The target is ferredoxin from Thermodesulfobacteriota.

Target sequence: MTKQIEINPERCTACRICEFTCSTHNFGEINPSKSRIKVRIISRDFFFYPVLCQQCGKAPCVEVCPKDALYRNETTGAIELCEDDCIGCRLCVKACPFGAMGFSKETRLADKCDLCGGDPECVKHCFYGALEFKEIDKVSEKISMEYIEKIKDAMEEVEI

Starting minibinder sequence: QSPKEVLKELAEEFKEANSAEELINAYKKAMEKLEKLGLSKEEIFILRKENFSKIEERMKKFYQ

Predicted complex (target, then binder):
């Protein structure tokens, strides 16, 4: 595990190009609802935060999976889903502290970012620098949690 | 080049696009141009929101 995506929300303009390229690469269509990265927008504050899986070192999603369907790809460092083992229980969705674990209504299975095999499309297309692919220290993870809490508070108060 | 001219150029490029990749690249280029014009993130967001329904409508041909 050598690289992770760092989020710099102060640089995000909510252009949603990351959602377009993520869904195109992973699902063959421009479709933000299928994107594994989701830009959360608090319009009144001009606060924009691209929520995506942090590929946690001690991953709550892996810990709660009753079928051991989530495993780490040691080459890329990404946590990946074995679809054949997933039973669609959604425990991993509830366990994710970032709200980044998804669920597909079409497959009825969990769905999450796998770093595009180590070459994340969302980073390559984010010319603002809101997304960067680099070795992440623990300080960056602490900052990310502060922004996630702001998003959770806003979601509880207003419609999205 | 003005922000309105950038968006008109984007609209024309959307008419010529034949793939999801071409639409994304055209949109990305337009957003890069707006940044280079010195617009703040707030100004870009407001401008995009005012025009987003037309942008999204044209992209919908590649949904499914």
């Amino acid at each position: 595990m050598t690289k992770q995506i760092e989020i710099n929300p102060e640089r995000c303009t909510a252009c949603r190009i990351c959602e377009f390229t993520c869904s195109t690469h992973n699902f063959g269509e421009i479709n933000p609802s299928k994107s594994r990265i989701k830009v959360r927008i608090i319009s009144r504050d001009f606060f924009f935060y691209p929520v995506l899986c942090q590929q946690c070192g001690k991953a709550p999603c892996v810990e709660v999976c009753p079928k051991d369907a989530l495993y780490r790809n040691e080459t890329t460092g990404a946590i990946e889903l074995c679809e054949d083992d997933c039973i669609g229980c959604r425990l991993c969705v509830k366990a994710c502290p970032f709200g980044a674990m998804g669920f597909s209504k079409e497959t009825r299975l969990a769905d999450k970012c796998d770093l595009c095999g180590g070459d994340p499309e969302c980073v390559k297309h984010c010319f603002y620098g809101a997304l960067e692919f680099k070795e992440i220290d623990k300080v960056s993870e602490k900052i990310s949690m502060e922004y996630i809490e702001k998003i959770k508070d806003a979601m509880e108060e207003v419609e999205i | 080049q003005s922000p309105k001219e950038v968006l008109k150029e984007l609209a024309e490029e959307f008419k010529e696009a034949n793939s999801a990749e071409e639409l994304i690249n055209a949109y990305k280029k337009a957003m890069e141009k707006l940044e280079k014009l010195g617009l703040s993130k707030e100004e870009i967001f407001i401008l995009r929101k005012e025009n987003f329904s037309k942008i999204e409508e044209r992209m919908k041909k590649f949904y499914q």

Every structure and every effect on binding described here comes from computation, not from experiment.

## Candidate 1: Arg48 to Phe

The bottom line on Arg48 to Phe is much poorer predicted binding than for the starting design, our reference until a candidate surpasses it. Arg48, in the binder's third helix, hydrogen-bonds to the backbone of target Thr13 and Ala14 and rests against Cys15. Phenylalanine cannot form those bonds and finds no lasting contact. The lost bonds, a poorly accommodated ring, or both may be responsible.

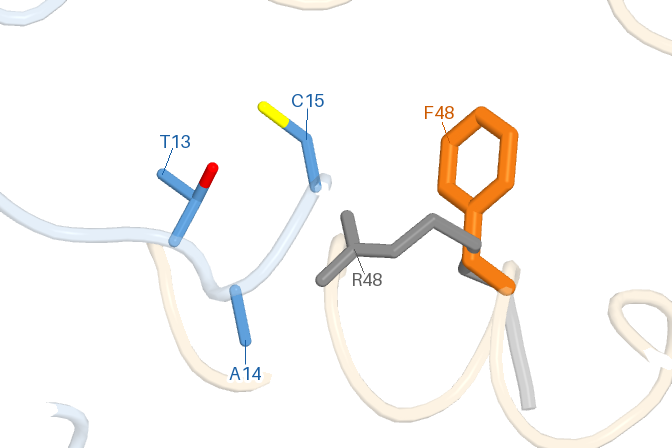
Arg48 to Phe, with the old side chain in gray, the new in orange, and target Thr13, Ala14 and Cys15 in blue. Only one of the repeated predictions is pictured each time, with dashes for its possible hydrogen bonds; the text follows the consensus of the predictions, so the two can differ.

## Candidate 2: Ile46 to Val

If we introduce Ile46 to Val, predicted binding holds steady, and the reference stays. Either side chain reaches from the third helix to target Phe46, so isoleucine's extra carbon seems dispensable.

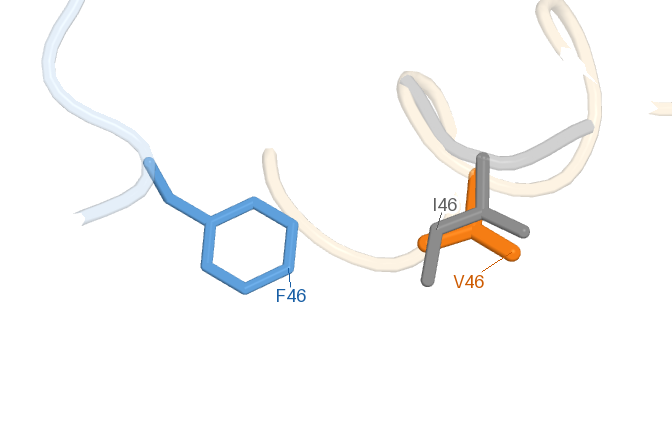
Ile46 to Val beside target Phe46.

## Candidate 3: Glu35 to Ala

Once Glu35 is mutated to Ala, the modelled interaction is strengthened, and this candidate becomes the reference. Glu35, in the second helix, lies against target Tyr128, whereas alanine only grazes Phe127 and Tyr128. The benefit may come from removing a charge that is costly to shield from water beside aromatic rings.

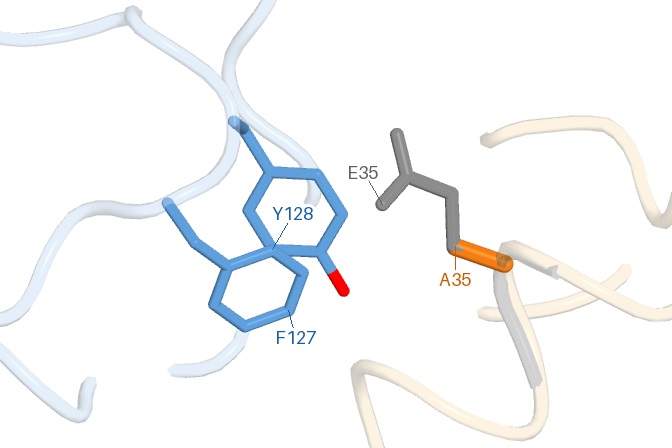
Glu35 to Ala beside target Phe127 and Tyr128.

## Candidate 4: Phe45 to Tyr, Glu56 to Ile

For the binder carrying Phe45 to Tyr and Glu56 to Ile, predicted association is on par with the reference. Tyr45 keeps the ring's contacts with target Ile41, Ser43, Phe46 and Phe48, loses Ala14, and hydrogen-bonds to Glu159. Farther along the third helix, Ile56 reaches target Phe20, where glutamate had no stable partner. Together they bring no net gain, and neither is kept.

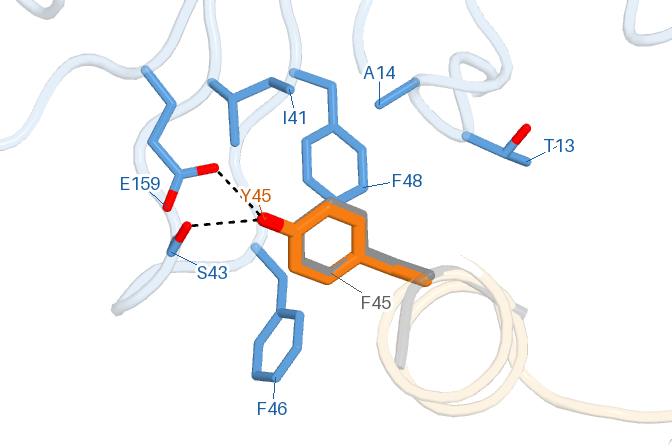
Phe45 to Tyr among target residues including Ala14, Phe46, Phe48 and Glu159.

## Candidate 5: Lys49 to Leu

Introduce Lys49 to Leu and you get no real shift in predicted binding, so lysine stays. This third-helix position loses its salt bridge to target Glu159, and leucine finds no replacement partner. The bridge may be worth little, or contact changes elsewhere may offset its loss.

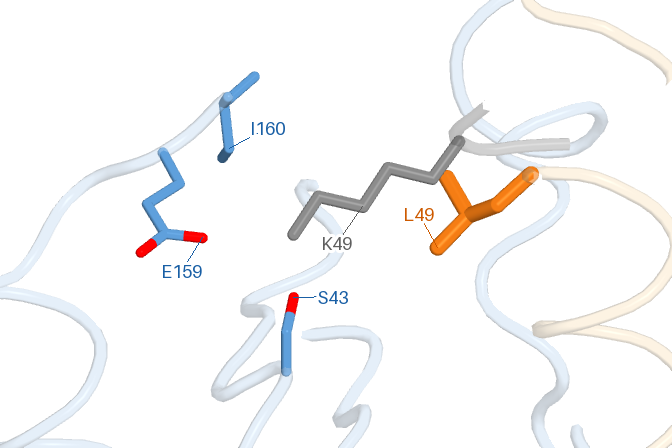
Lys49 to Leu with target Ser43, Glu159 and Ile160.

## Candidate 6: Glu56 to Gln

The verdict on Glu56 to Gln is that computed binding is essentially unaffected. Glutamine meets target Ile160, while glutamate has no persistent contact in the reference. An added contact need not be a useful one, and the mutation is dropped.

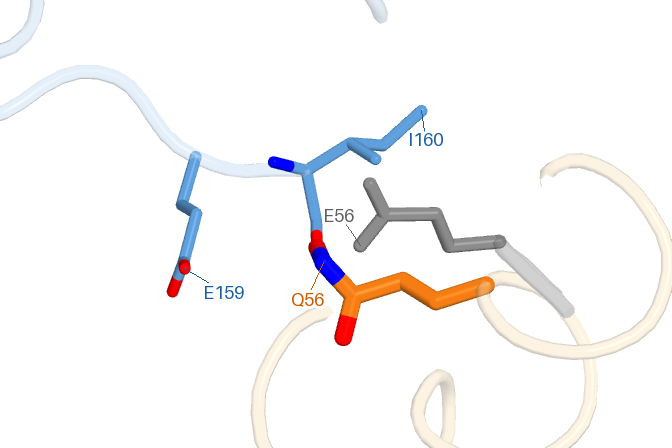
Glu56 to Gln with target Glu159 and Ile160.

## Candidate 7: Met31 to Ile

If we change Met31 to Ile, we see far looser predicted binding, and the reference stands. Methionine, in the second helix, sits against target Cys15 and Phe127; isoleucine keeps both and adds Tyr128. The contacts do not explain the loss, though a side chain branched close to the backbone may fit this site poorly.

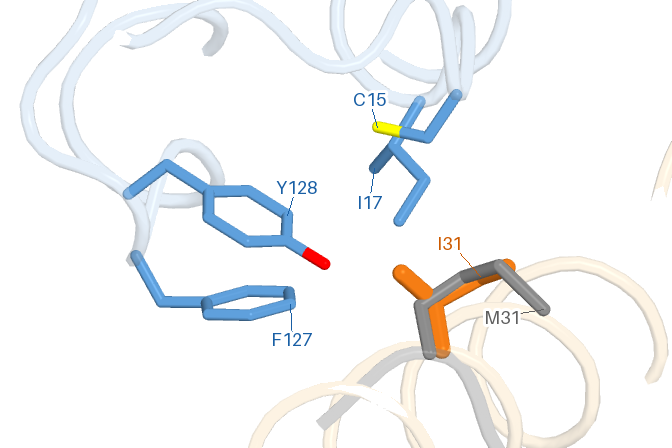
Met31 to Ile with target Cys15, Ile17, Phe127 and Tyr128.

## Candidate 8: Met31 to His, Arg48 to Asp

Once Met31 to His and Arg48 to Asp are made, the predicted interaction is strengthened, and both enter the reference. His31 retains target Cys15, trades Phe127 for Ile17 and Tyr128, and hydrogen-bonds to Tyr128. Asp48 gives up arginine's bonds to the target backbone and only brushes Cys15.

Histidine's flat, polar ring plausibly suits a site offering both packing and a hydrogen bond. Because the mutations arrive together, however, neither can take the credit alone.

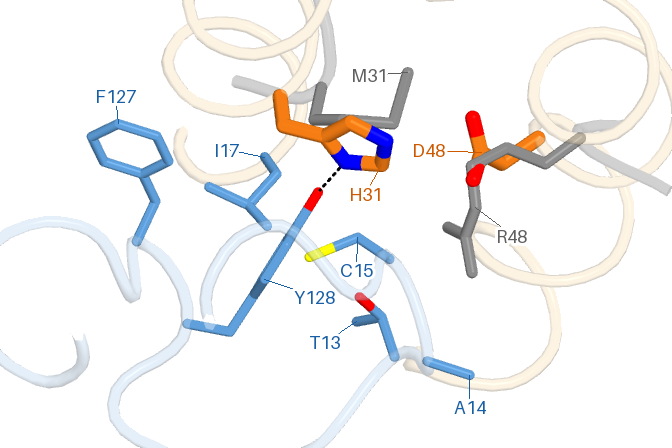
Met31 to His and Arg48 to Asp with target Thr13, Ala14, Cys15, Ile17, Phe127 and Tyr128.

## Candidate 9: Leu23 to Phe

For the binder carrying Leu23 to Phe, modelled association is disfavored relative to the reference, so leucine stays. Leu23, in the second helix, has no stable target contact at this stage, and phenylalanine reaches target Ile30. Meanwhile, binder Tyr27 loses its hydrogen bond to the target's Cys15 backbone, and binder Lys28 and His31 lose target Ile17. The larger ring may nudge the helix away from a better seating.

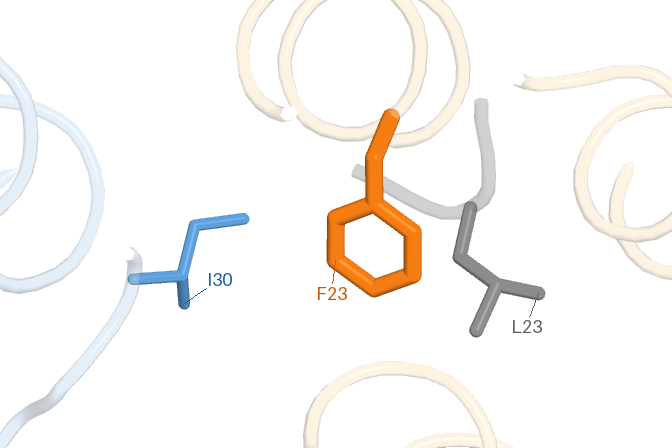
Leu23 to Phe beside target Ile30.

## Candidate 10: Asp48 to Gly

Introduce Asp48 to Gly and expected binding hardly moves, leaving Asp48 in the reference. Aspartate's glancing contact with target Cys15 disappears with the side chain. This suggests that candidate 8 benefits from His31, from removing arginine, or from both, rather than from anything aspartate supplies.

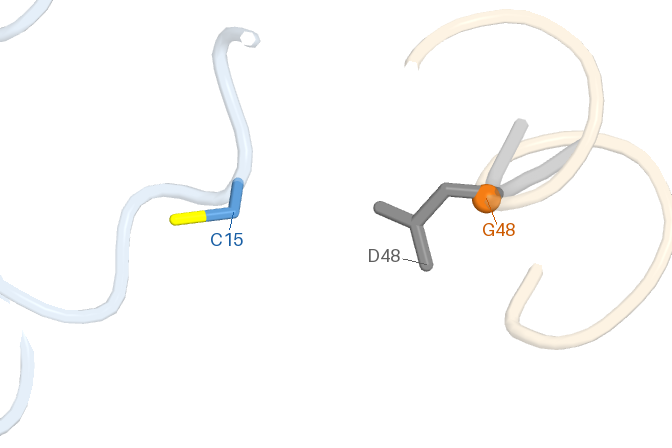
Asp48 to Gly beside target Cys15.

## Candidate 11: Ile44 to Trp

The bottom line on Ile44 to Trp is much poorer predicted binding, and it is discarded. Ile44, in the third helix, spans target Thr13 and Tyr128. Tryptophan keeps only Thr13, and nearby binder Lys41 loses its packing against target Cys12 and Phe46. The indole is probably too bulky for this space.

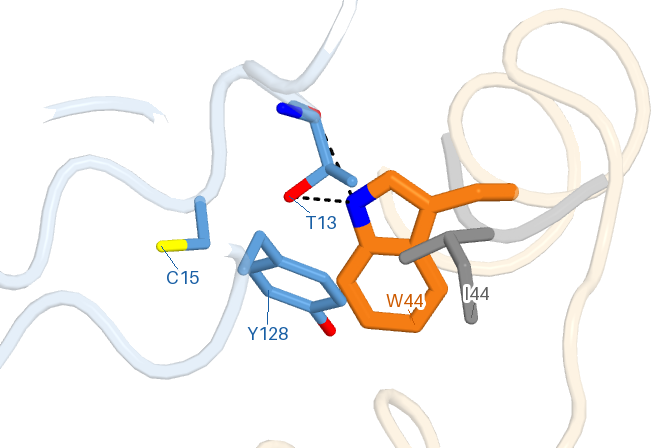
Ile44 to Trp with target Thr13, Cys15 and Tyr128.

## Candidate 12: Glu32 to Arg, Phe45 to Leu

If we introduce Glu32 to Arg and Phe45 to Leu, we see looser computed binding, and neither is kept. Arg32, in the second helix, lies against target Phe127 as glutamate does. Leu45 holds target Phe46 and Phe48 and gains Thr13, but loses Ala14, Ile41 and Ser43. Losing the broad aromatic face is a plausible cause, although the charge reversal may also contribute.

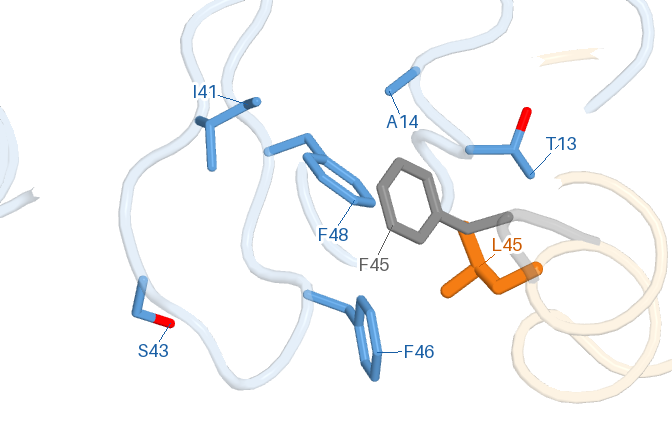
Phe45 to Leu with target Thr13, Ala14, Ile41, Ser43, Phe46 and Phe48.

## Candidate 13: Lys41 to Trp, Ile44 to Trp

Once Lys41 to Trp and Ile44 to Trp are made, the predicted interaction is severely undermined, and the reference stands. In the reference, Lys41 runs alongside target Cys12, Thr13, Phe46 and Phe48 and hydrogen-bonds to the Phe46 backbone, while Ile44 meets target Thr13 and Tyr128. The mutant cannot be placed reliably, so its contacts are unknown. Trp44 is already damaging alone, which leaves the cost of Trp41 unresolved.

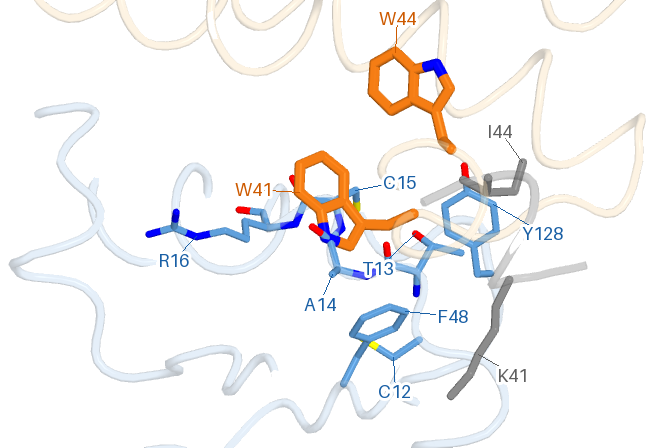
Lys41 to Trp and Ile44 to Trp, overlaid on the reference pose, with target residues including Cys12, Thr13, Phe48 and Tyr128.

## Candidate 14: Glu32 to Gln

With Glu32 to Gln, predicted association matches that of the reference, which keeps glutamate. Both side chains lean on target Phe127, so the negative charge appears unnecessary here.

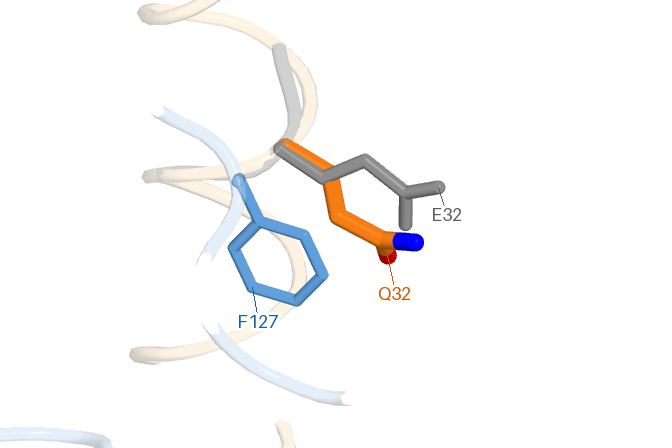
Glu32 to Gln beside target Phe127.

## Candidate 15: Phe52 to Arg

Introduce Phe52 to Arg and you get an improvement in predicted binding, and a new reference. Phe52, in the third helix, rests against target Arg16, whereas arginine only skims Ala14. Elsewhere, binder Lys41 gains target Glu10 and binder Ile55 gains target Phe20, while binder Tyr27 loses its hydrogen bond to the target backbone. Arginine's own contacts do not explain the gain, which may reflect a small resettling of the helices.

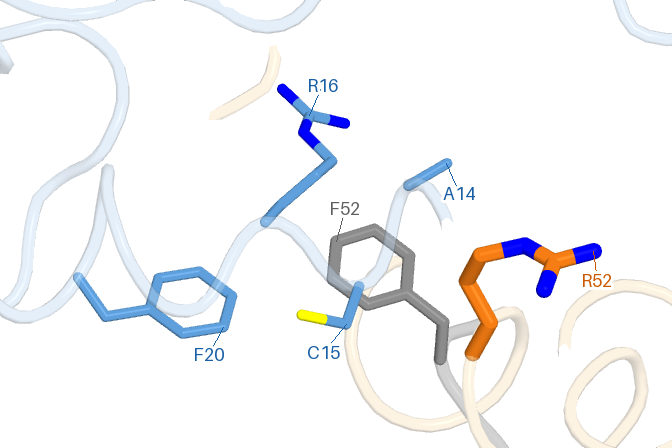
Phe52 to Arg with target Ala14, Cys15, Arg16 and Phe20.

## Candidate 16: Glu21 to Tyr, Tyr27 to Phe

The verdict on Glu21 to Tyr with Tyr27 to Phe is far poorer modelled binding, so both second-helix mutations are dropped. Glu21 scarcely reaches target Ile30, while Tyr21 settles against target Thr24. Phe27 keeps target Ile17 and Phe20 but loses Cys15. Tyrosine's hydroxyl may help seat the ring there even without a hydrogen bond, though this pair does not isolate its role.

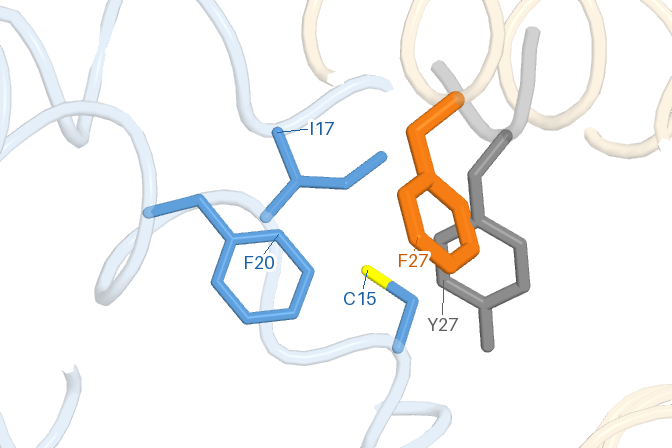
Tyr27 to Phe with target Cys15, Ile17 and Phe20.

## Candidate 17: Ala20 to Glu, Gln64 to Asn

If we introduce Ala20 to Glu and Gln64 to Asn, predicted binding stays level, and neither is kept. Binder position 20 only grazes target Ile30 with either side chain, and terminal position 64 has no steady partner before or after. Both appear peripheral.

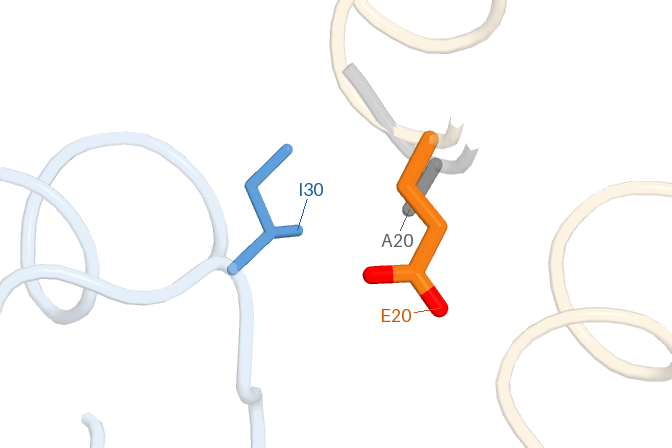
Ala20 to Glu beside target Ile30.

## Candidate 18: Tyr63 to Gln

Once Tyr63 is mutated to Gln, the computed interaction is preserved, and the reference is unchanged. Tyr63, in the binder's terminal loop, contacts target Arg16, Phe20 and Pro32. Glutamine instead touches and hydrogen-bonds to target Asn31, apparently a roughly even trade.

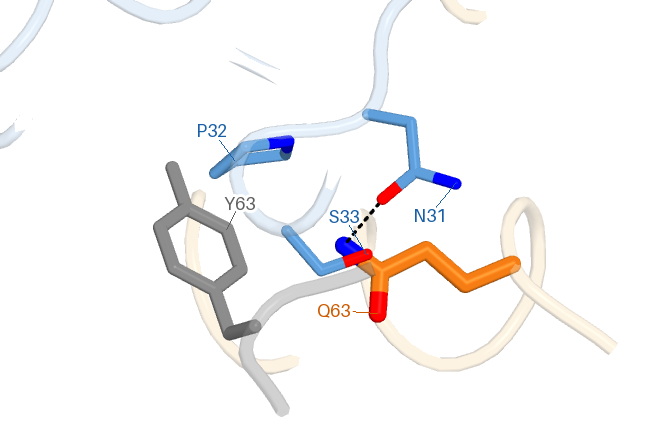
Tyr63 to Gln, with the reference binder overlaid on the new pose, beside target Asn31, Pro32 and Ser33.

## The resulting design

The best design is candidate 15, carrying Met31 to His, Glu35 to Ala, Arg48 to Asp and Phe52 to Arg. It is predicted to bind far better than the start, with a confidently modelled interface.

Final sequence: QSPKEVLKELAEEFKEANSAEELINAYKKAHEKLAKLGLSKEEIFILDKENRSKIEERMKKFYQ

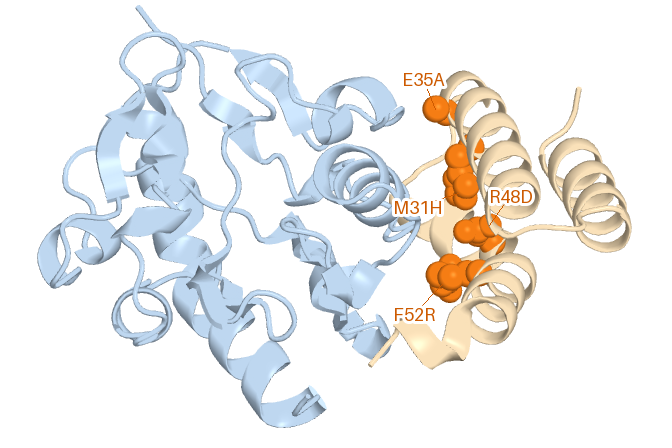
The final complex, with the target in pale blue, the binder in pale orange, and side chains that differ from the start as orange spheres.

## What this target wants

The predictions favor two helices laid across a largely hydrophobic surface. On the binder's second helix, Ile24 and Tyr27 cover the target patch formed by Cys15, Ile17, Phe20 and Ile30. Near target Tyr128, the favored binder residues are a small, uncharged Ala35 and a hydrogen-bonding His31, the latter tested only with Arg48 replaced.

On the third helix, the models favor keeping Lys41 for bonds to the target backbone, a compact hydrophobic Ile44, and an aromatic ring at 45 against target Phe46 and Phe48. Arginine is preferred to phenylalanine at binder position 52, while 48 needs no side chain once His31 is present. Binder positions 20, 46, 49, 56, 63 and 64 tolerate the substitutions tried, and 32 accepts glutamine.

The predictions argue against bulky rings at binder positions 23, 44 and 48, and against isoleucine at 31. Less certainly, because they come only from paired mutations, they also discourage Phe27, Trp41 and Leu45 in the binder.